Researcher: How does a small protein grip a surface where greasy and aromatic side chains lie among charges and backbone groups that water already satisfies? That is the problem for a 70-residue minibinder against a tyrosine-protein phosphatase domain-containing protein from Kickxellomycotina.

The target sequence is: MKSIRKELLEPPEIFGIVEEGVYRSNGSLNQSQVEFLEPLKIKTLLLLSIENVSFPLKKFVKENNIEQINLGLKTWQPDLEWKPVSEELVKEATEIILDKSFHPILLVCSSGIRETSTVVGCLRKLQNWNFNSIIFEYRRYSTSRARYAIELFIELFDIDLVSIPSNTPDWFISQQQFFTLPQN

The starting binder is: GRKQLEKKEYEIDGYIFEVLLLYYGKKAYAIFTKAPASGPTHKDFLDQVTIPASEATDEGLKKIIDELTN

Modelled complex:
């Protein structure tokens, strides 16, 4: 059994703060990386890939009564051709992220890059970020693992697919006061 | 819980710079964005860095903002 000292806490290898109450991480965490997450008071783990998370993270979810939503599995499709993920995954993920009742929420996929970056990039599109800024954020997390297919998916994603929930986070409401809320 | 996550904002030269900070040990994980202070607002991602927690002061963060925007 592995002993973890508190002063040796480290973040997940691929970790980010997307917005207040919205975090992102890879799925293969060791005990020190899981303990790093403890003060975030995660309420919901949104799993965007079909692969399970590491045992330390699985145990953490159980011990802290975190609601795990297996969205990668729920929206799985057999043939995506060039697409990194289904549009249904992105639609449902963004609708969950924009519902404050799930916060604090942790977005997870196996690598922390493929599915998570696609969902976050499309969220930024819904937030009316400039496309260059969206791609800059994506590449900062992905580094050498950046893929044109993900950048193309984000560029082509139809934000009108997303139904804005009634209980949205304050950061989304304040950003939208200068723009019409997405209806069509 | 304890105060581990902070948000700081600085208005500089017509922009709002936002820093989200997560403290861990002697370090802070920091994400920097900017948006125009008035009119339609789009947040632009500037960088994510890990810095010494001792540098996560108003002066320290403004220095980093200056470096990111020079």
């Amino acid at each position: 059994m592995k002993s973890i000292r508190k002063e040796l806490l480290e973040p997940p290898e691929i970790f980010g703060i997307v917005e207040e109450g919205v975090y992102r991480s890879n799925g293969s965490l060791n005990q020190s990386q899981v303990e790093f997450l403890e003060p975030l008071k995660i309420k919901t783990l949104l799993l965007l890939s079909i692969e399970n998370v590491s045992f330390p993270l699985k145990k953490f979810v159980k011990e802290n009564n975190i609601e795990q939503i297996n969205l990668g599995l729920k929206t799985w499709q057999p043939d995506l051709e060039w697409k990194p993920v289904s549009e249904e995954l992105v639609k449902e993920a963004t609708e969950i992220i924009l519902d404050k009742s799930f916060h604090p929420i942790l977005l997870v996929c196996s690598s922390g890059i493929r599915e998570t970056s696609t969902v976050v990039g499309c969220l930024r599109k819904l937030q009316n970020w400039n496309f260059n800024s969206i791609i800059f954020e994506y590449r900062r997390y992905s580094t050498s693992r950046a893929r044109y297919a993900i950048e193309l998916f984000i560029e082509l994603f139809d934000i009108d697919l997303v139904s804005i929930p009634s209980n949205t986070p304050d950061w989304f409401i304040s950003q939208q006061q200068f723009f019409t809320l997405p209806q069509n | 819980g304890r105060k581990q996550l902070e948000k700081k904002e600085y208005e500089i030269d017509g922009y709002i710079f936002e820093v989200l900070l997560l403290y861990y040990g002697k370090k802070a994980y920091a994400i920097f964005t900017k948006a125009p202070a008035s009119g339609p607002t789009h947040k632009d991602f500037l960088d994510q860095v890990t810095i010494p927690a001792s540098e996560a002061t108003d002066e320290g963060l403004k220095k980093i903002i200056d470096e990111l925007t020079n």

Modeller: Every structure and outcome here is computed, and none rests on a binding measurement. Each mutant carries swaps in the binder and is compared with the parent, the best design so far.

Researcher: Would the F45M mutant, changed in strand 4, outcompete the parent?

Modeller: Plausibly not; they are predicted to be evenly matched, so the parent stays. Binder F45 lies against target W129, F136, E137 and R140. Methionine keeps all but R140, and binder D44 gains a hydrogen bond to target N130. A long, flexible side chain seems able to stand in for the ring.

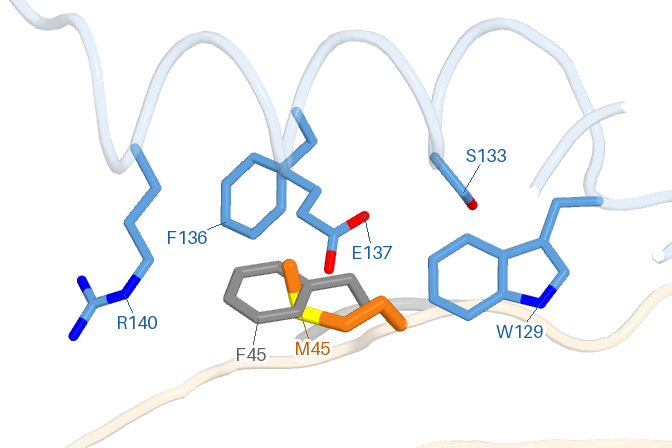
F45M beside target W129, F136, E137 and R140, with the old side chain gray, the new one orange and target residues blue. Dashes in these pictures mark polar contacts in a single prediction; the text goes by what most predictions agree on, which may be fewer bonds.

Researcher: In which direction does Y24A/F45A push binding?

Modeller: Downward, in the prediction. Binder Y24, in strand 2, normally covers target P11 and F36, so the pair removes rings from two separate patches. Lost packing is a reasonable guess, but the mutant cannot be placed reliably on the target, and neither swap can be blamed alone.

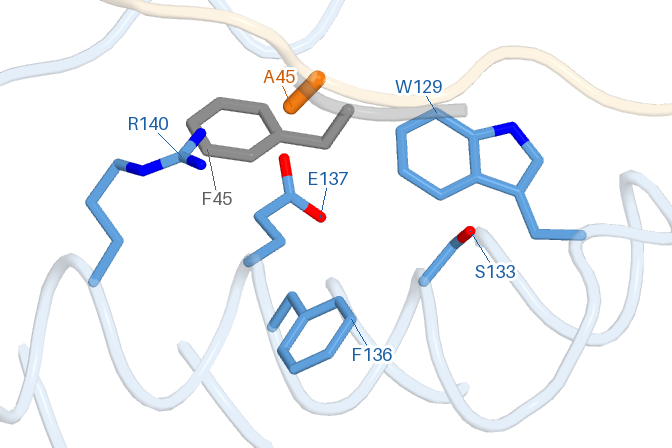
F45A with target W129, S133, F136, E137 and R140.

Researcher: Would G1A be expected to raise or lower binding?

Modeller: Neither; predicted binding is about unchanged. This residue begins the binder's opening loop and makes no lasting contact with the target as either glycine or alanine.

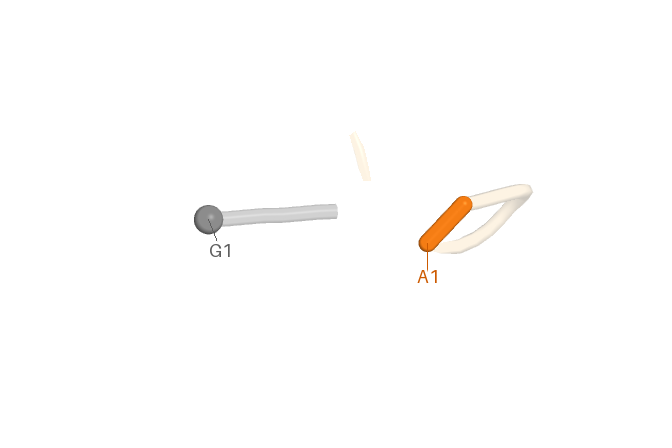
G1A, with the old binder laid onto the new pose and no target residue near enough to draw.

Researcher: Would I31H, in strand 3, outcompete the parent?

Modeller: Yes, it is predicted to, and it becomes the parent. Isoleucine simply rests against target I17. Histidine keeps that contact and hydrogen-bonds to the same residue's backbone, while binder Q48 gains a bond to the backbone of target F15. The benefit probably comes from giving polar partners to this target strand.

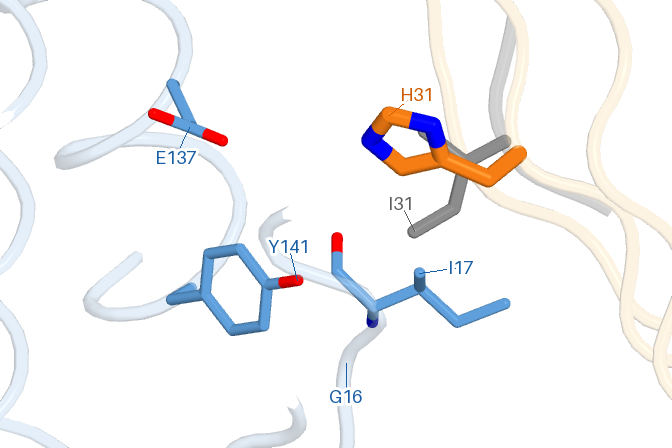
I31H with target G16, I17, E137 and Y141.

Researcher: In which direction does D47Q, in strand 4, push binding?

Modeller: Downward, as modelled. Binder D47 forms a salt bridge with target R140, whereas glutamine offers a neutral hydrogen bond. Packing also shifts elsewhere, with binder F45 losing touch with that arginine, but the missing negative charge is the simplest explanation.

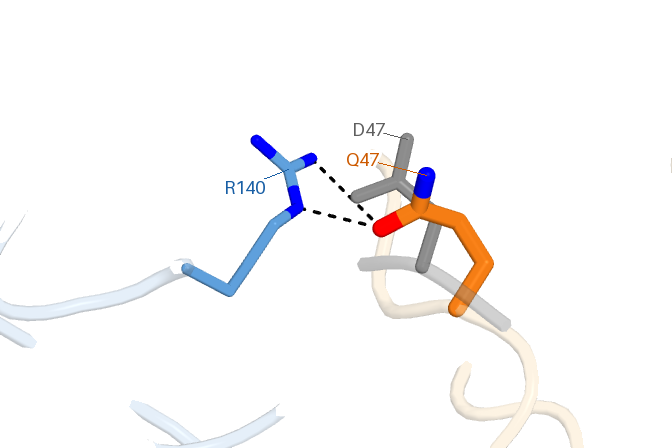
D47Q with target R140.

Researcher: Relative to the parent, would D47M raise or lower binding?

Modeller: Lower it, by the prediction. The salt bridge goes, and methionine only grazes target R140. Both a polar and a greasy neutral replacement lose, which suggests that charge is what counts here.

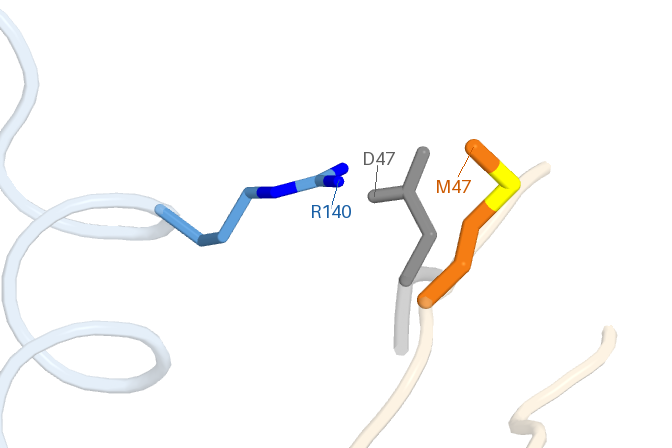
D47M with target R140.

Researcher: Would the loop mutant P40D outcompete the parent?

Modeller: No, it is expected to lose. Binder P40 just brushes target F178 and F179, and aspartate finds no stable partner. Such faint contacts explain little, though proline may help shape the loop.

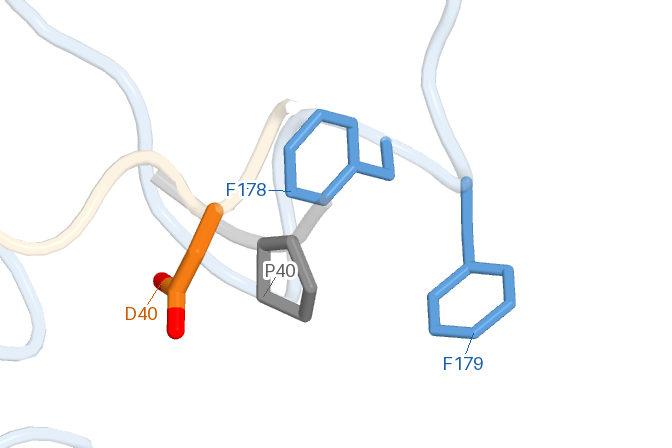
P40D with target F178 and F179.

Researcher: Which way does F45L push binding?

Modeller: Steeply downward, in the prediction. Where phenylalanine spans target W129, F136, E137 and R140, leucine merely skims F136. Binder Q48 also loses its bond to the backbone of target F15. Since methionine is tolerated, leucine's shorter, branched shape may be the trouble; being hydrophobic is apparently not enough.

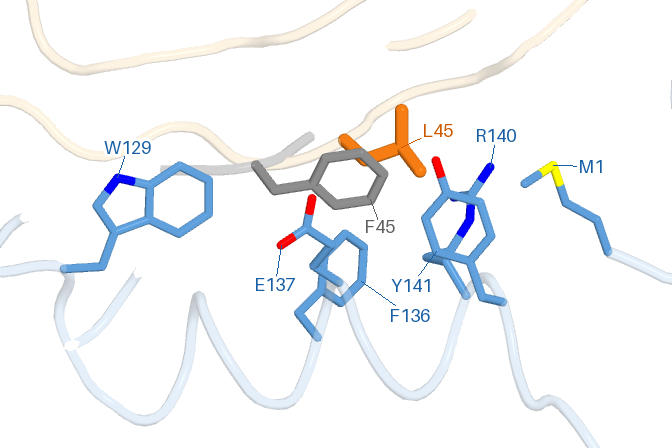
F45L with target W129, F136, E137, R140 and Y141.

Researcher: Would Y29I, in strand 3, be expected to raise or lower binding?

Modeller: Raise it, by a large predicted margin, so Y29I joins I31H in the parent. Tyrosine lies along target F15, G16 and I17 and hydrogen-bonds to the F15 backbone. Isoleucine instead nestles against target P11, F15 and F36, a nonpolar cluster that may suit a compact hydrocarbon better.

Other contacts move too. Binder L5 and L20 meet target E20 and E19 respectively, and the backbone of binder F45 bonds to target S133. Binder D44 loses its bond to that serine, and binder Q48 stops packing against target Y141. Some of the gain may come from this wider settling.

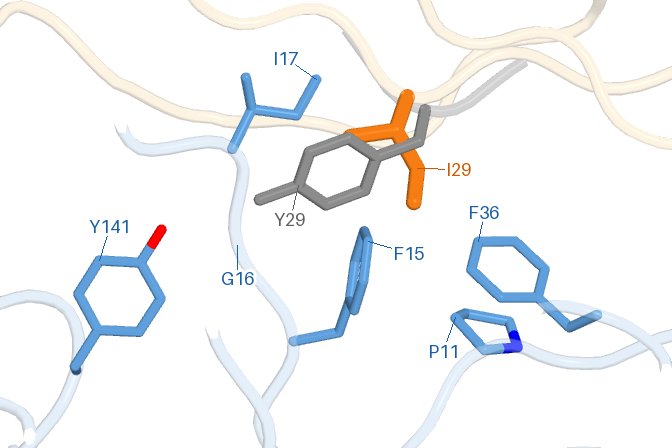
Y29I with target P11, F15, G16, I17 and F36.

Researcher: Would L5N/F45D outcompete this parent?

Modeller: No, it is predicted to lose heavily. In strand 1, binder N5 trades packing against target E20 for a hydrogen bond to target Y23. Binder D45 forms a salt bridge with target R140, but also brings a negative charge close to target E137. Binder Q48 loses its bonds to target R140 and Y141, and binder H31 its packing against target I17. Repulsion and loss of the ring could outweigh the new bridge, although the two swaps cannot be separated.

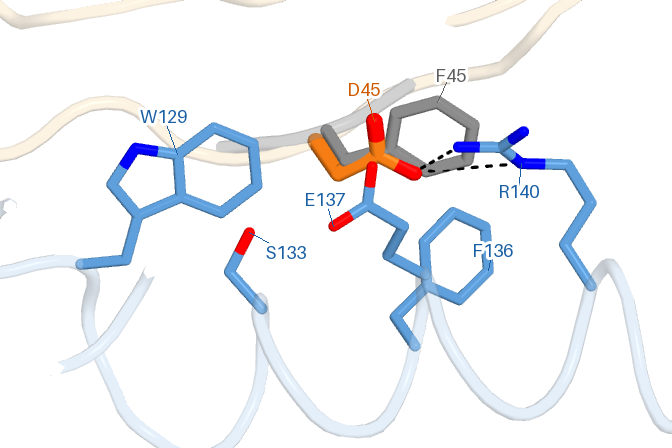
F45D with target W129, S133, F136, E137 and R140.

Researcher: In which direction does Y24F push binding?

Modeller: Nowhere; computed binding stays put, and the parent keeps tyrosine. Either ring covers target P11 and F36, so the hydroxyl appears dispensable.

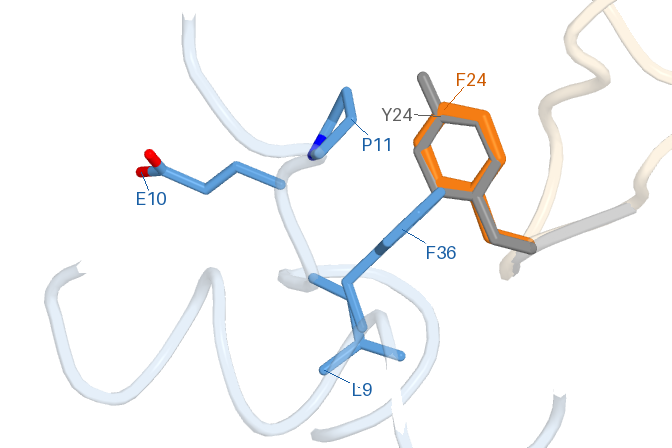
Y24F with target L9, E10, P11 and F36.

Researcher: Would F45I raise or lower binding?

Modeller: Lower it, according to the prediction. Isoleucine still meets target W129 and E137, but misses F136 and R140 and loses the backbone bond to S133. Binder D44 picks up that serine, while binder Q48 lets go of target Y141. As with leucine, a branched side chain seems unable to span this patch.

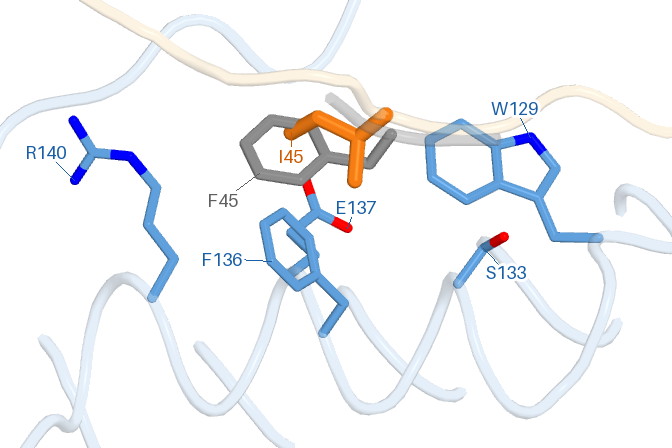
F45I with target W129, S133, F136, E137 and R140.

Researcher: Would H31K/K43F outcompete the parent?

Modeller: Plausibly not; they are modelled as evenly matched, and neither swap is kept. Binder K31 still leans on target I17, but its backbone partner becomes target V18, and its charge sits near the positive target R124. In the loop, binder F43 gives up lysine's salt bridge with target E19, keeps target W129 and adds Q175 and F179. Binder R2 also comes near target K6, another like charge. Gains and costs may cancel, or each swap may matter little.

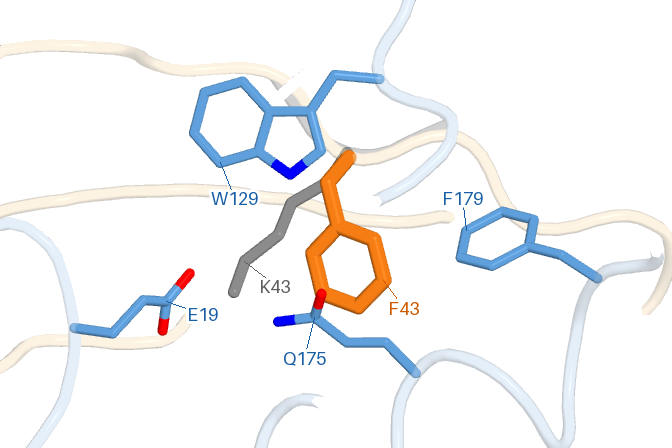
K43F with target E19, W129, Q175 and F179.

Researcher: Which way does F45W/Q48L push binding?

Modeller: Downward, as computed. Tryptophan retains phenylalanine's contacts and adds a hydrogen bond to target E137. Binder Q48, also in strand 4, bonds to the backbone of target F15 and I17, to target Y141 and, through its own backbone, to target R140. Leucine replaces all that with packing against Y141. The lost network looks the likelier cause, but a cost from tryptophan's bulk cannot be excluded.

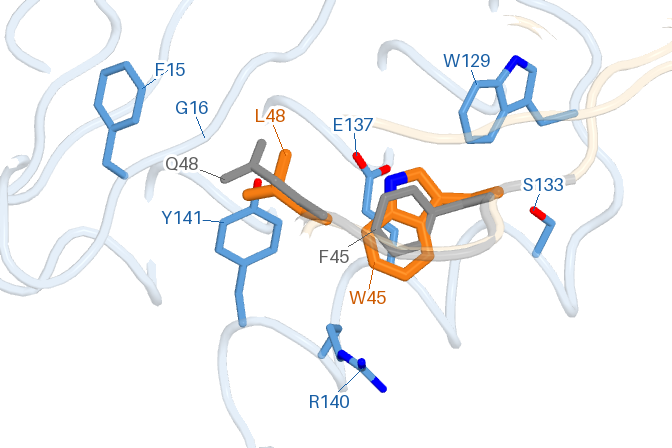
F45W/Q48L with target F15, W129, E137, R140 and Y141.

Researcher: Would L5F/H42N be expected to raise or lower binding?

Modeller: Raise it, in the prediction, and both swaps are carried forward. Binder F5 rests against target E20, as leucine does. In the loop, binder H42 hardly reaches target N128 and N130, whereas asparagine hydrogen-bonds to the N128 backbone. Binder K43 gains a backbone-to-backbone bond with target N130, and binder L22 and I29 close onto target I17.

In exchange, binder I29 leaves target P11, binder H31 loses its bond to target I17, and binder K43 loses its salt bridge with target E19. A better-seated loop may explain the net gain, but neither swap earns the credit alone.

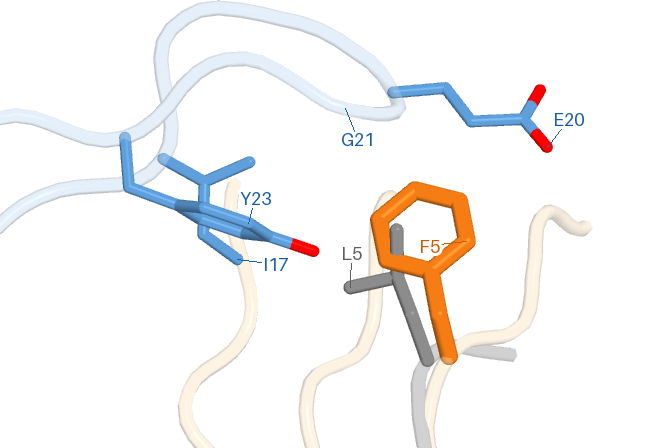
L5F with target I17, E20, G21 and Y23.

Researcher: Which design comes out best overall?

Modeller: The one carrying L5F/Y29I/I31H/H42N. It is predicted to bind far better than the start, and its interface is modelled with confidence.

Its sequence is: GRKQFEKKEYEIDGYIFEVLLLYYGKKAIAHFTKAPASGPTNKDFLDQVTIPASEATDEGLKKIIDELTN

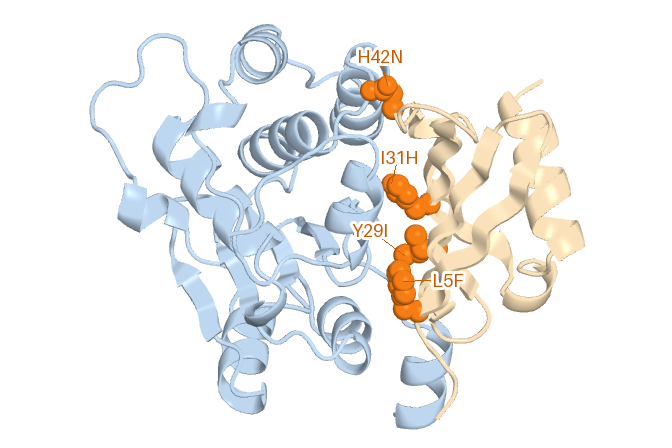
The whole final complex, with the target pale blue, the binder pale orange and the side chains of L5F/Y29I/I31H/H42N as orange spheres.

Researcher: What does this target want from a binder?

Modeller: The predictions favor well-fitted nonpolar side chains on two patches. On one, binder L20, L22, Y24 and I29 together cover target P11, F15, I17, F36 and L40. Isoleucine is strongly preferred to tyrosine at binder position 29, while tyrosine or phenylalanine serves at 24. On the other, around target W129 and F136, binder position 45 needs reach and shape: phenylalanine, or methionine, which matches it in the starting design.

Around those patches, they favor a negative charge at binder 47 facing target R140, and polar partners for the target's backbone, such as binder Q48 and N42. The evidence for those two comes from paired swaps, with N42 arriving alongside binder F5. Histidine is preferred to isoleucine at binder 31, although its hydrogen bond does not persist in the best design.

They argue against leucine or isoleucine at binder 45, neutralizing 47 and replacing proline with aspartate at 40. Less certainly, they also disfavor placing an acid beside target E137, making binder 48 greasy, or stripping both rings from binder 24 and 45.